# Side-chain replacements in a minibinder against a RICIN domain-containing protein

The target is a RICIN domain-containing protein from Nonomuraea.

Target sequence: MTPVSLLRRLTCLIAAAGLSLGLASSAQATTMLKADPNPAVWSWVDENRTYKIDNVVTGGHLVPEGWGLNSTEGLPIYSAVSDAGNGWKFQQRRHSDGWAYHQIKNIHTNRCIKPGPLGGLNRTLVIQVACNTSDSSQYWRVERSPYNRDEVQFVNHSSGEAFRPWTDVNVDQWVFLTNPGVRATYWALDAV

Starting binder sequence: MSQELIDTEVFEVEVDGKTYTVMILIYLAKRSETEYDYLILIIIYNENGRVVDRKEIRIRVRLR

In silico complex, binder last:
Amino acid sequence: MTPVSLLRRLTCLIAAAGLSLGLASSAQATTMLKADPNPAVWSWVDENRTYKIDNVVTGGHLVPEGWGLNSTEGLPIYSAVSDAGNGWKFQQRRHSDGWAYHQIKNIHTNRCIKPGPLGGLNRTLVIQVACNTSDSSQYWRVERSPYNRDEVQFVNHSSGEAFRPWTDVNVDQWVFLTNPGVRATYWALDAV
Amino acid sequence: MSQELIDTEVFEVEVDGKTYTVMILIYLAKRSETEYDYLILIIIYNENGRVVDRKEIRIRVRLR
Repeated sequence: MTPVSLLRRLTCLIAAAGLSLGLASSAQATTMLKADPNPAVWSWVDENRTYKIDNVVTGGHLVPEGWGLNSTEGLPIYSAVSDAGNGWKFQQRRHSDGWAYHQIKNIHTNRCIKPGPLGGLNRTLVIQVACNTSDSSQYWRVERSPYNRDEVQFVNHSSGEAFRPWTDVNVDQWVFLTNPGVRATYWALDAV
Repeated sequence: MSQELIDTEVFEVEVDGKTYTVMILIYLAKRSETEYDYLILIIIYNENGRVVDRKEIRIRVRLR
């Protein structure tokens, strides 16, 4: 892989993107969810609180990659041994399909999470992006565990999937989207 | 602050029997009628997604 090949691809993308691609994104993003008219009835989380989010299997902390860099747009979130960066707010409560949905925003990067590209093993990563209230893929319902009511999973509105750490061991590692209801898709929420 | 993410590529490479993942993020940092400034962030992860290296490249493309 050479920088020249990247530069040539980038130049081609500029010429093409300048003509057409922005309009298609906007057209797809309109009004998937409506504002919750009675948030107290559906409040599984308090949108006025900051939460720490920790995996119930590994004990790992949910944190954004690149915290402290000039840009974190598009970078993954991951499960970490260190608690630094583990601060999350739920916002923009919306109602759909009998559920309340929220954007999940990191308090340090001010970015919301959504499904990302495929990573290793053909697993879908979770990435952080500028919060966009019209992007339904940034919305997650907080679903309680049927086995322990103090544990929750976060199910994506667009994919129906929930994220878990890459492995069952507590190391710095990606999270990935998989079927909800797996033990490792559950997390403890601790208001701070 | 005005950096827009315009592309992300992810692929695996093997070096000496070990698998790494390369993520390339391309941001548009500046756009004018005479030039585009891009920021390219290249991140190398080990098999579990831990960052093992990171590089930043700035590219200016002049239109005229």

The structures and binding effects described here all come from prediction rather than measurement.

## D7E and M23L

The first variant lengthens the binder's D7, which has no lasting contact with the target, and replaces M23, which rests against target P76. What happens to predicted binding is that it falls sharply, and the starting design remains the current lead. The variant cannot be placed reliably on the target. Branched leucine may fit beside the proline less well than flexible methionine, though D7E could also contribute.

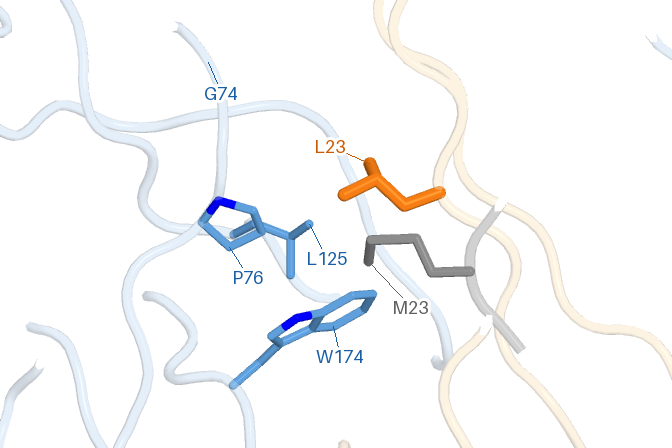
M23L near target G74, P76, L125 and W174, with the old side chain gray, the new one orange and target residues blue. Throughout, dashed lines are the polar contacts of just the one model drawn; only those that persist from model to model count as bonds in the text.

## L5Y, L25F and R50N

In the current lead, L5 touches target E73, L25 lies against target G74 and L75, and R50 meets target D172. The predicted outcome of these replacements is a large loss of binding, so none is kept. No dependable bound structure emerges. The aromatic rings may crowd the target's loop, while asparagine gives up a positive charge beside an aspartate.

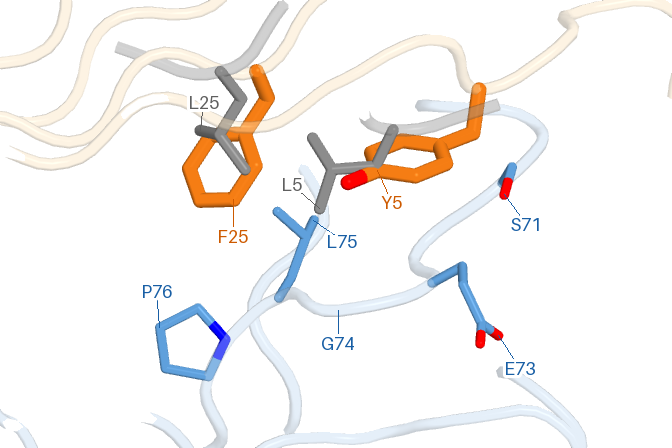
L25F and L5Y with target S71, E73, G74, L75 and P76.

## E12D and I24M

Binder E12 only grazes target G120 and L121, and binder I24 makes no regular contact. The computed effect of the pair on binding is negative, and the current lead stays. The variant's position on the target is uncertain, and the old contacts explain little. Both new residues favor β-strands less than the originals, which may matter in this strand-rich binder.

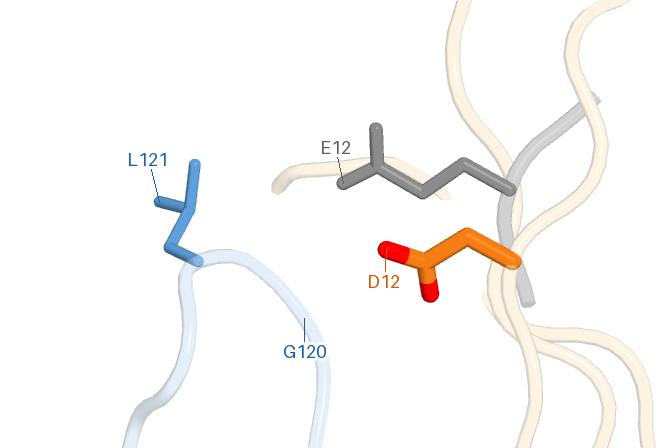
E12D beside target G120 and L121.

## D7G, E9K and M23R

Neither D7 nor E9, in the binder's first strand, engages the target consistently, whereas M23 touches target P76. With these replacements, predicted binding goes down steeply, and the variant is dropped. Its binding mode is unresolved. Arginine brings charge to a nonpolar contact and glycine can loosen a strand, but their effects cannot be separated from that of E9K.

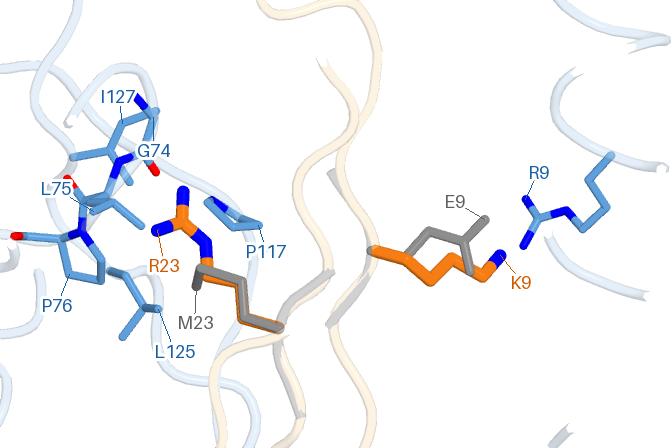
M23R and E9K, with the variant laid onto the earlier design's pose, near target residues including P76, P117 and L125.

## Y38F, Y45R and R50I

Binder Y45 hydrogen-bonds to target E65 and sits against both E65 and W174. Binder R50 meets target D172, while Y38 has no regular partner. The outcome is a modelled loss of binding, leaving the current lead in place. No trustworthy complex is obtained. Plausible costs are the missing aromatic ring beside the tryptophan and the missing positive charge beside the aspartate.

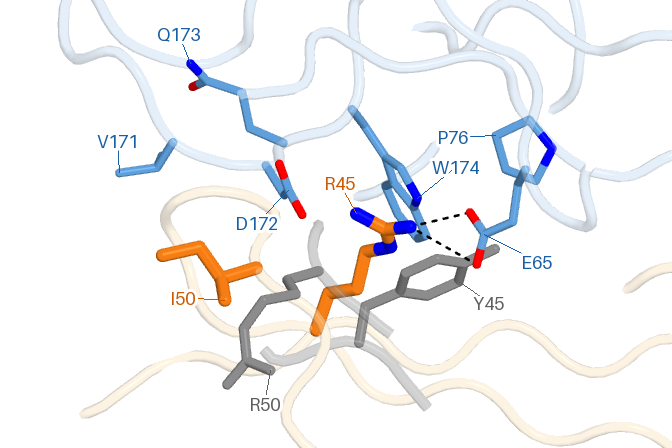
Y45R and R50I among target residues including E65, D172 and W174.

## L25Y and R54K

This variant replaces the binder's L25, which contacts target G74 and L75, and R54, which lies along target L69. The predicted effect on binding is strongly negative, and neither replacement is carried forward. The binder finds no convincing position. Tyrosine may be too bulky for the leucine's place, or lysine may cover L69 less well than arginine.

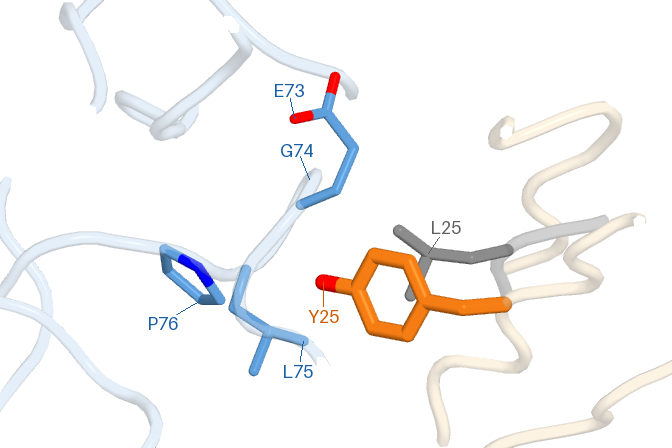
L25Y with target E73, G74, L75 and P76.

## L25Y alone

Here only binder L25, the neighbor of target G74 and L75, is replaced. Predicted binding drops sharply, so leucine stays. Once more the complex cannot be modelled with confidence. L25Y is thus enough for a large loss, leaving the effect of R54K unknown. Glycine has no side chain, so position 25 probably sits close to the target's backbone, with little room for a ring.

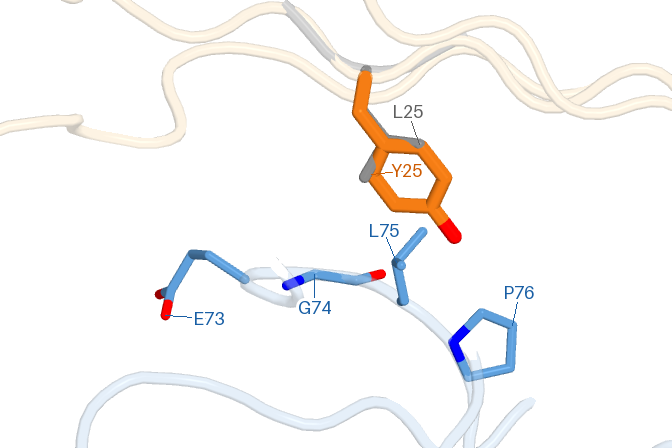
L25Y, with the variant laid onto the earlier design's pose, beside target E73, G74, L75 and P76.

## Y27K and V61T

Binder Y27 rests against target S71 and E73 and hydrogen-bonds to the E73 backbone, while V61 has no lasting contact. The computed outcome is a large loss of binding, and the current lead is unchanged. The variant has no reliable placement. Although lysine complements the glutamate's charge, it may not reproduce tyrosine's flat surface and hydrogen-bond geometry. A contribution from V61T cannot be excluded.

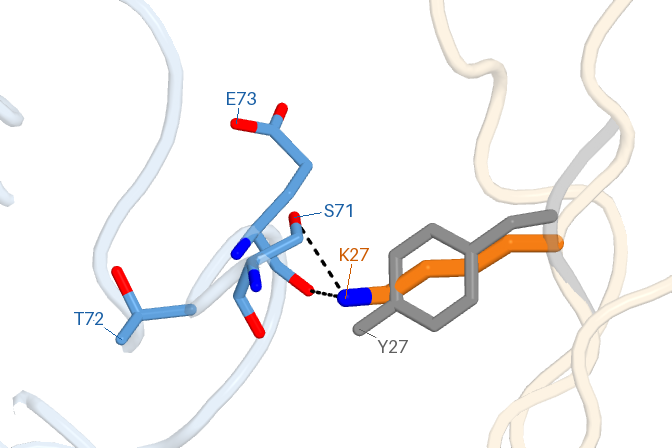
Y27K beside target S71, T72 and E73.

## Q3M and A29I

The binder's Q3, in its N-terminal loop, just brushes target S71, and A29, in the second strand, has no consistent partner. The predicted effect on binding is positive, and this variant becomes the current lead. M3 settles against target N70 and S71, while I29 still makes no regular contact. Methionine may cover the target's loop better, and β-branched isoleucine may steady the strand. Either could account for the gain.

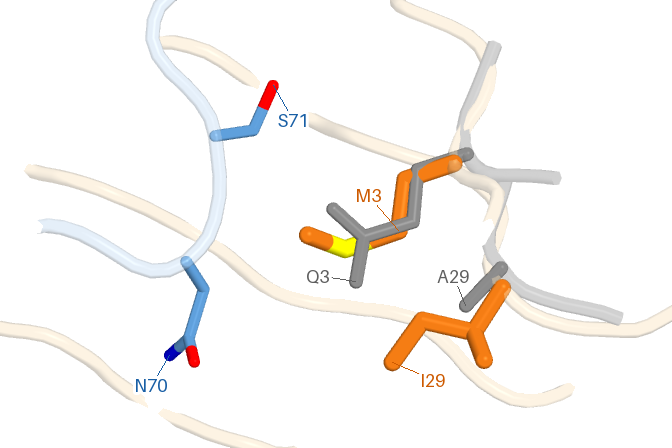
Q3M and A29I, with target N70 and S71.

## R50K

This replacement keeps the positive charge of binder R50, a loop residue touching target D172. What happens to predicted binding is that it goes up substantially, and K50 joins the current lead. Lysine still touches D172, but the binder adjusts its position on the target. The smaller charged tip may permit better seating overall, although the contact itself does not explain so large a gain.

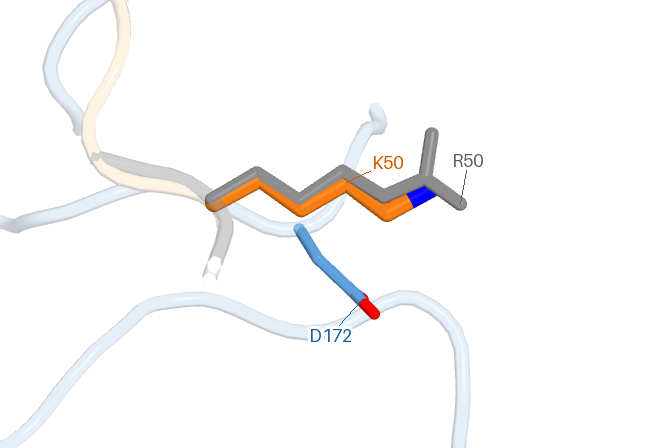
R50K beside target D172, with the old binder laid onto the new pose.

## T21Y, I26T and S32T

All these positions are in the binder's second strand, where T21 touches target W174 and neither I26 nor S32 has a regular partner. The outcome is a predicted gain in binding, and the whole set enters the current lead. The binder moves, and Y21 reaches target G120 as well as W174, while the new threonines remain without lasting contacts. A broad ring between tryptophan and glycine is a likely benefit, though it is not tested alone.

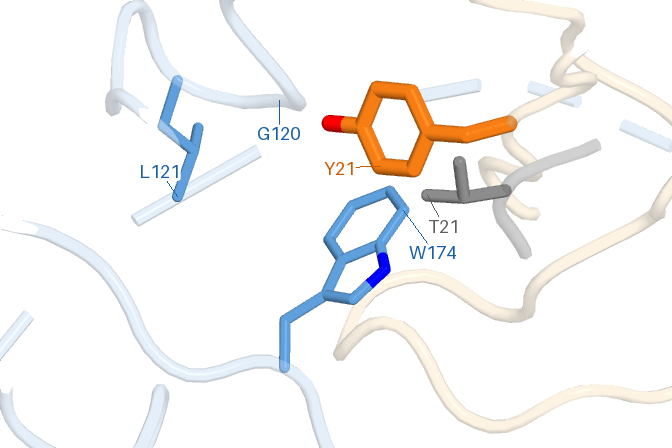
T21Y with target G120, L121 and W174.

## Y20D and E47Y

Binder Y20 makes no consistent contact, and E47 uses its backbone to hydrogen-bond to target W166. The modelled effect on binding is negative, so the current lead stands. Y47 preserves that bond and D20 gains no partner, leaving the loss unexplained by these contacts. Aspartate may be a poorer fit for the binder's strand.

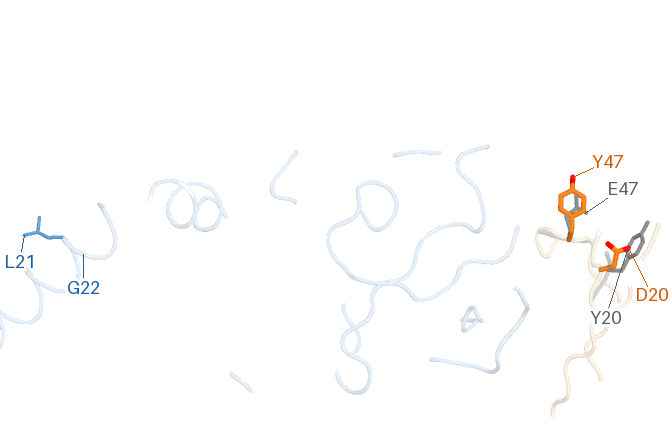
E47Y and Y20D, with the target's L21 and G22.

## L5Y, Y20S and M23F

Binder L5 touches target E73, M23 touches target P76, and Y20 has no regular partner. Predicted binding falls steeply with these replacements, and they are set aside. Y5 additionally reaches target G74 and V129, F23 adds target L125 and W174, and S20 finds no partner.

The binder also moves. Its T8 gains a hydrogen bond to the target's G74 backbone and a contact with P117, but M3 leaves target N70, and E47 and N48 lose their hold on target W166. The larger rings may win local contacts at the expense of the overall fit.

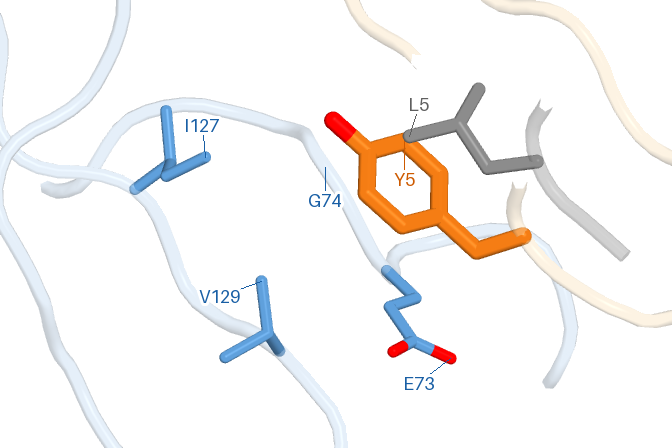
L5Y with target E73, G74, I127 and V129.

## E9N

This replacement removes the charge of binder E9, which has no lasting target contact. The predicted outcome is no real change in binding, and the current lead keeps E9. The binder's placement changes, but N9 gains no partner, suggesting that this charge matters little to the interface.

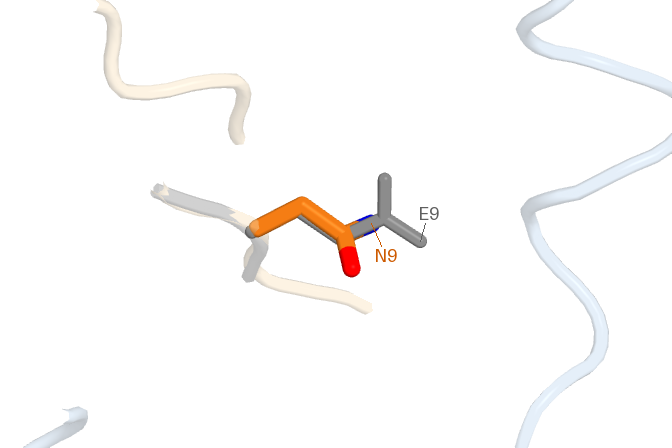
E9N, with the old binder laid onto the new pose and no target residue close enough to be drawn.

## Y21V, Y36R and K50R

Binder Y21 contacts target G120 and W174, K50 meets target D172, and Y36 has no consistent partner. The computed effect on binding is strongly negative, and the variant is discarded. No credible bound arrangement is found. Restoring arginine undoes a replacement that helped on its own, and valine probably cannot span the surface that tyrosine covers. The share due to each replacement is unknown.

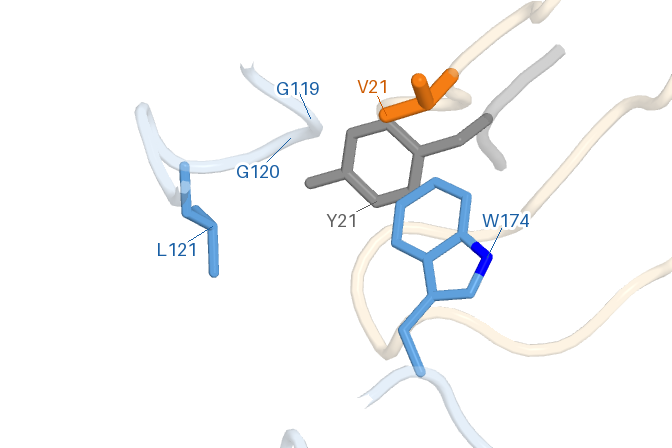
Y21V near target G119, G120, L121 and W174.

## L25N

Binder L25, lying against target G74 and L75, gives way to a polar residue of similar size. Predicted binding goes down markedly, and the current lead retains leucine. N25 hydrogen-bonds to the G74 backbone but loses the nonpolar contact with L75. As the binder repositions, its T8 picks up target P117, while M3 and L5 part from target N70 and E73, respectively. Together with the aromatic variants, this suggests that position 25 needs both leucine's size and its hydrophobicity.

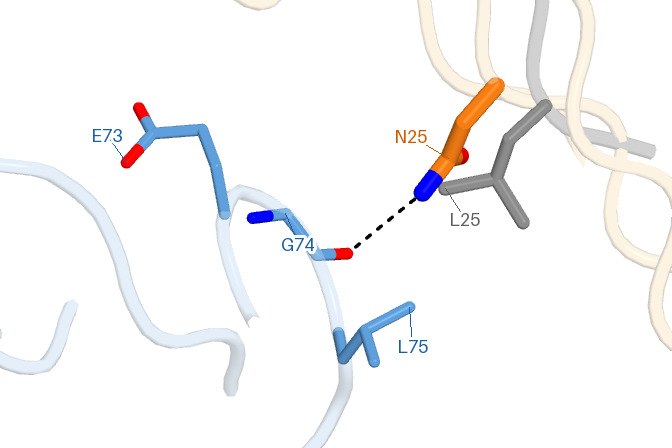
L25N beside target E73, G74 and L75.

## R31E

This replacement reverses the charge of binder R31, a strand residue without a regular target partner. The modelled outcome is essentially unchanged binding, so R31 is retained. The binder sits somewhat differently, but E31 forms no lasting contact either, which probably explains the tolerance.

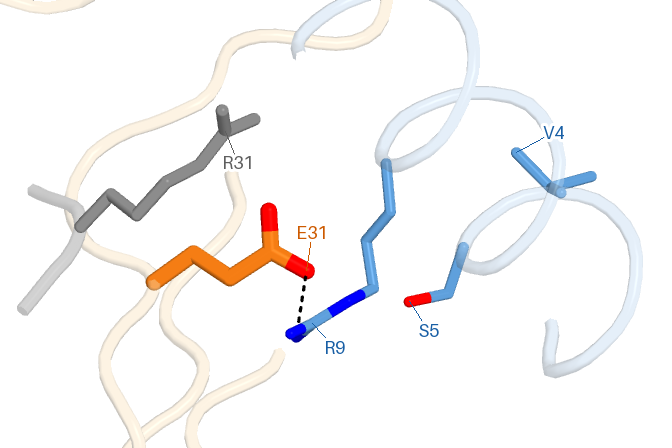
R31E with the target's V4, S5 and R9.

## V15I, L41M and N48D

Binder V15 has no consistent contact, and L41 rests against target L69 and L75. Binder N48 touches target W166 and forms a backbone-to-backbone hydrogen bond with W174. The predicted effect on binding is strongly negative, and the current lead holds. I15 gains no partner and M41 keeps both leucine contacts, but D48 loses the hydrogen bond and only skims target W166, T167 and Q173.

In the altered complex, binder I43 reaches target W174, and Y45 trades its hydrogen bond to target E65 for contact and a hydrogen bond with the G119 backbone. Binder V10 leaves target P117, and Y21 leaves W174. The new negative charge may unseat the binder's loop, although N48D is not isolated.

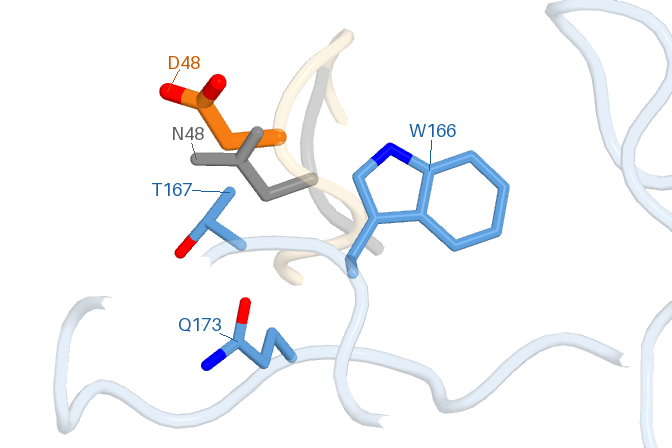
N48D with target W166, T167 and Q173.

## The final design

The best design is the current lead, carrying Q3M, T21Y, I26T, A29I, S32T and R50K. Its interface is modelled with confidence, and it is predicted to bind far better than the starting design.

Final binder sequence: MSMELIDTEVFEVEVDGKTYYVMILTYLIKRTETEYDYLILIIIYNENGKVVDRKEIRIRVRLR

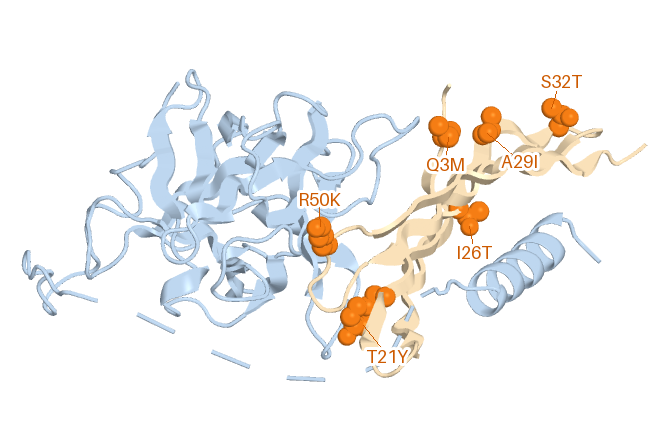
The whole final complex, with the target pale blue, the binder pale orange and the side chains that differ from the start as orange spheres.

## What this target wants from a binder

The predictions favor a binder whose strands fit closely against the target's loops. Along target L69 to P76, they favor nonpolar side chains of moderate size: binder L25 against G74 and L75, L41 against L69 and L75, M23 against P76, L5 against E73 and M3 against N70. Binder Y27 adds a ring and a hydrogen bond to the E73 backbone. Binder R54 and E56 flank target L69, hydrogen-bonding to the W67 backbone and to N70, respectively, while V10 covers target P117.

Around target W174, the predictions favor aromatic residues: binder Y21, which also reaches G120, and Y45, which also hydrogen-bonds to E65. The adjoining binder loop holds target W166 and W174 through backbone hydrogen bonds from E47 and N48, and places lysine, preferred over arginine, at position 50 beside target D172.

The clearest things to avoid are tyrosine or asparagine at binder position 25. Variants with rings at 5, 23 or 25, other replacements of M23, Y27 or Y45, or aspartate at 48 also lose predicted binding, though always alongside other changes. Binder positions 9 and 31 tolerate the charge changes tried. Overall, the predictions favor an added contact only when the rest of the interface stays seated.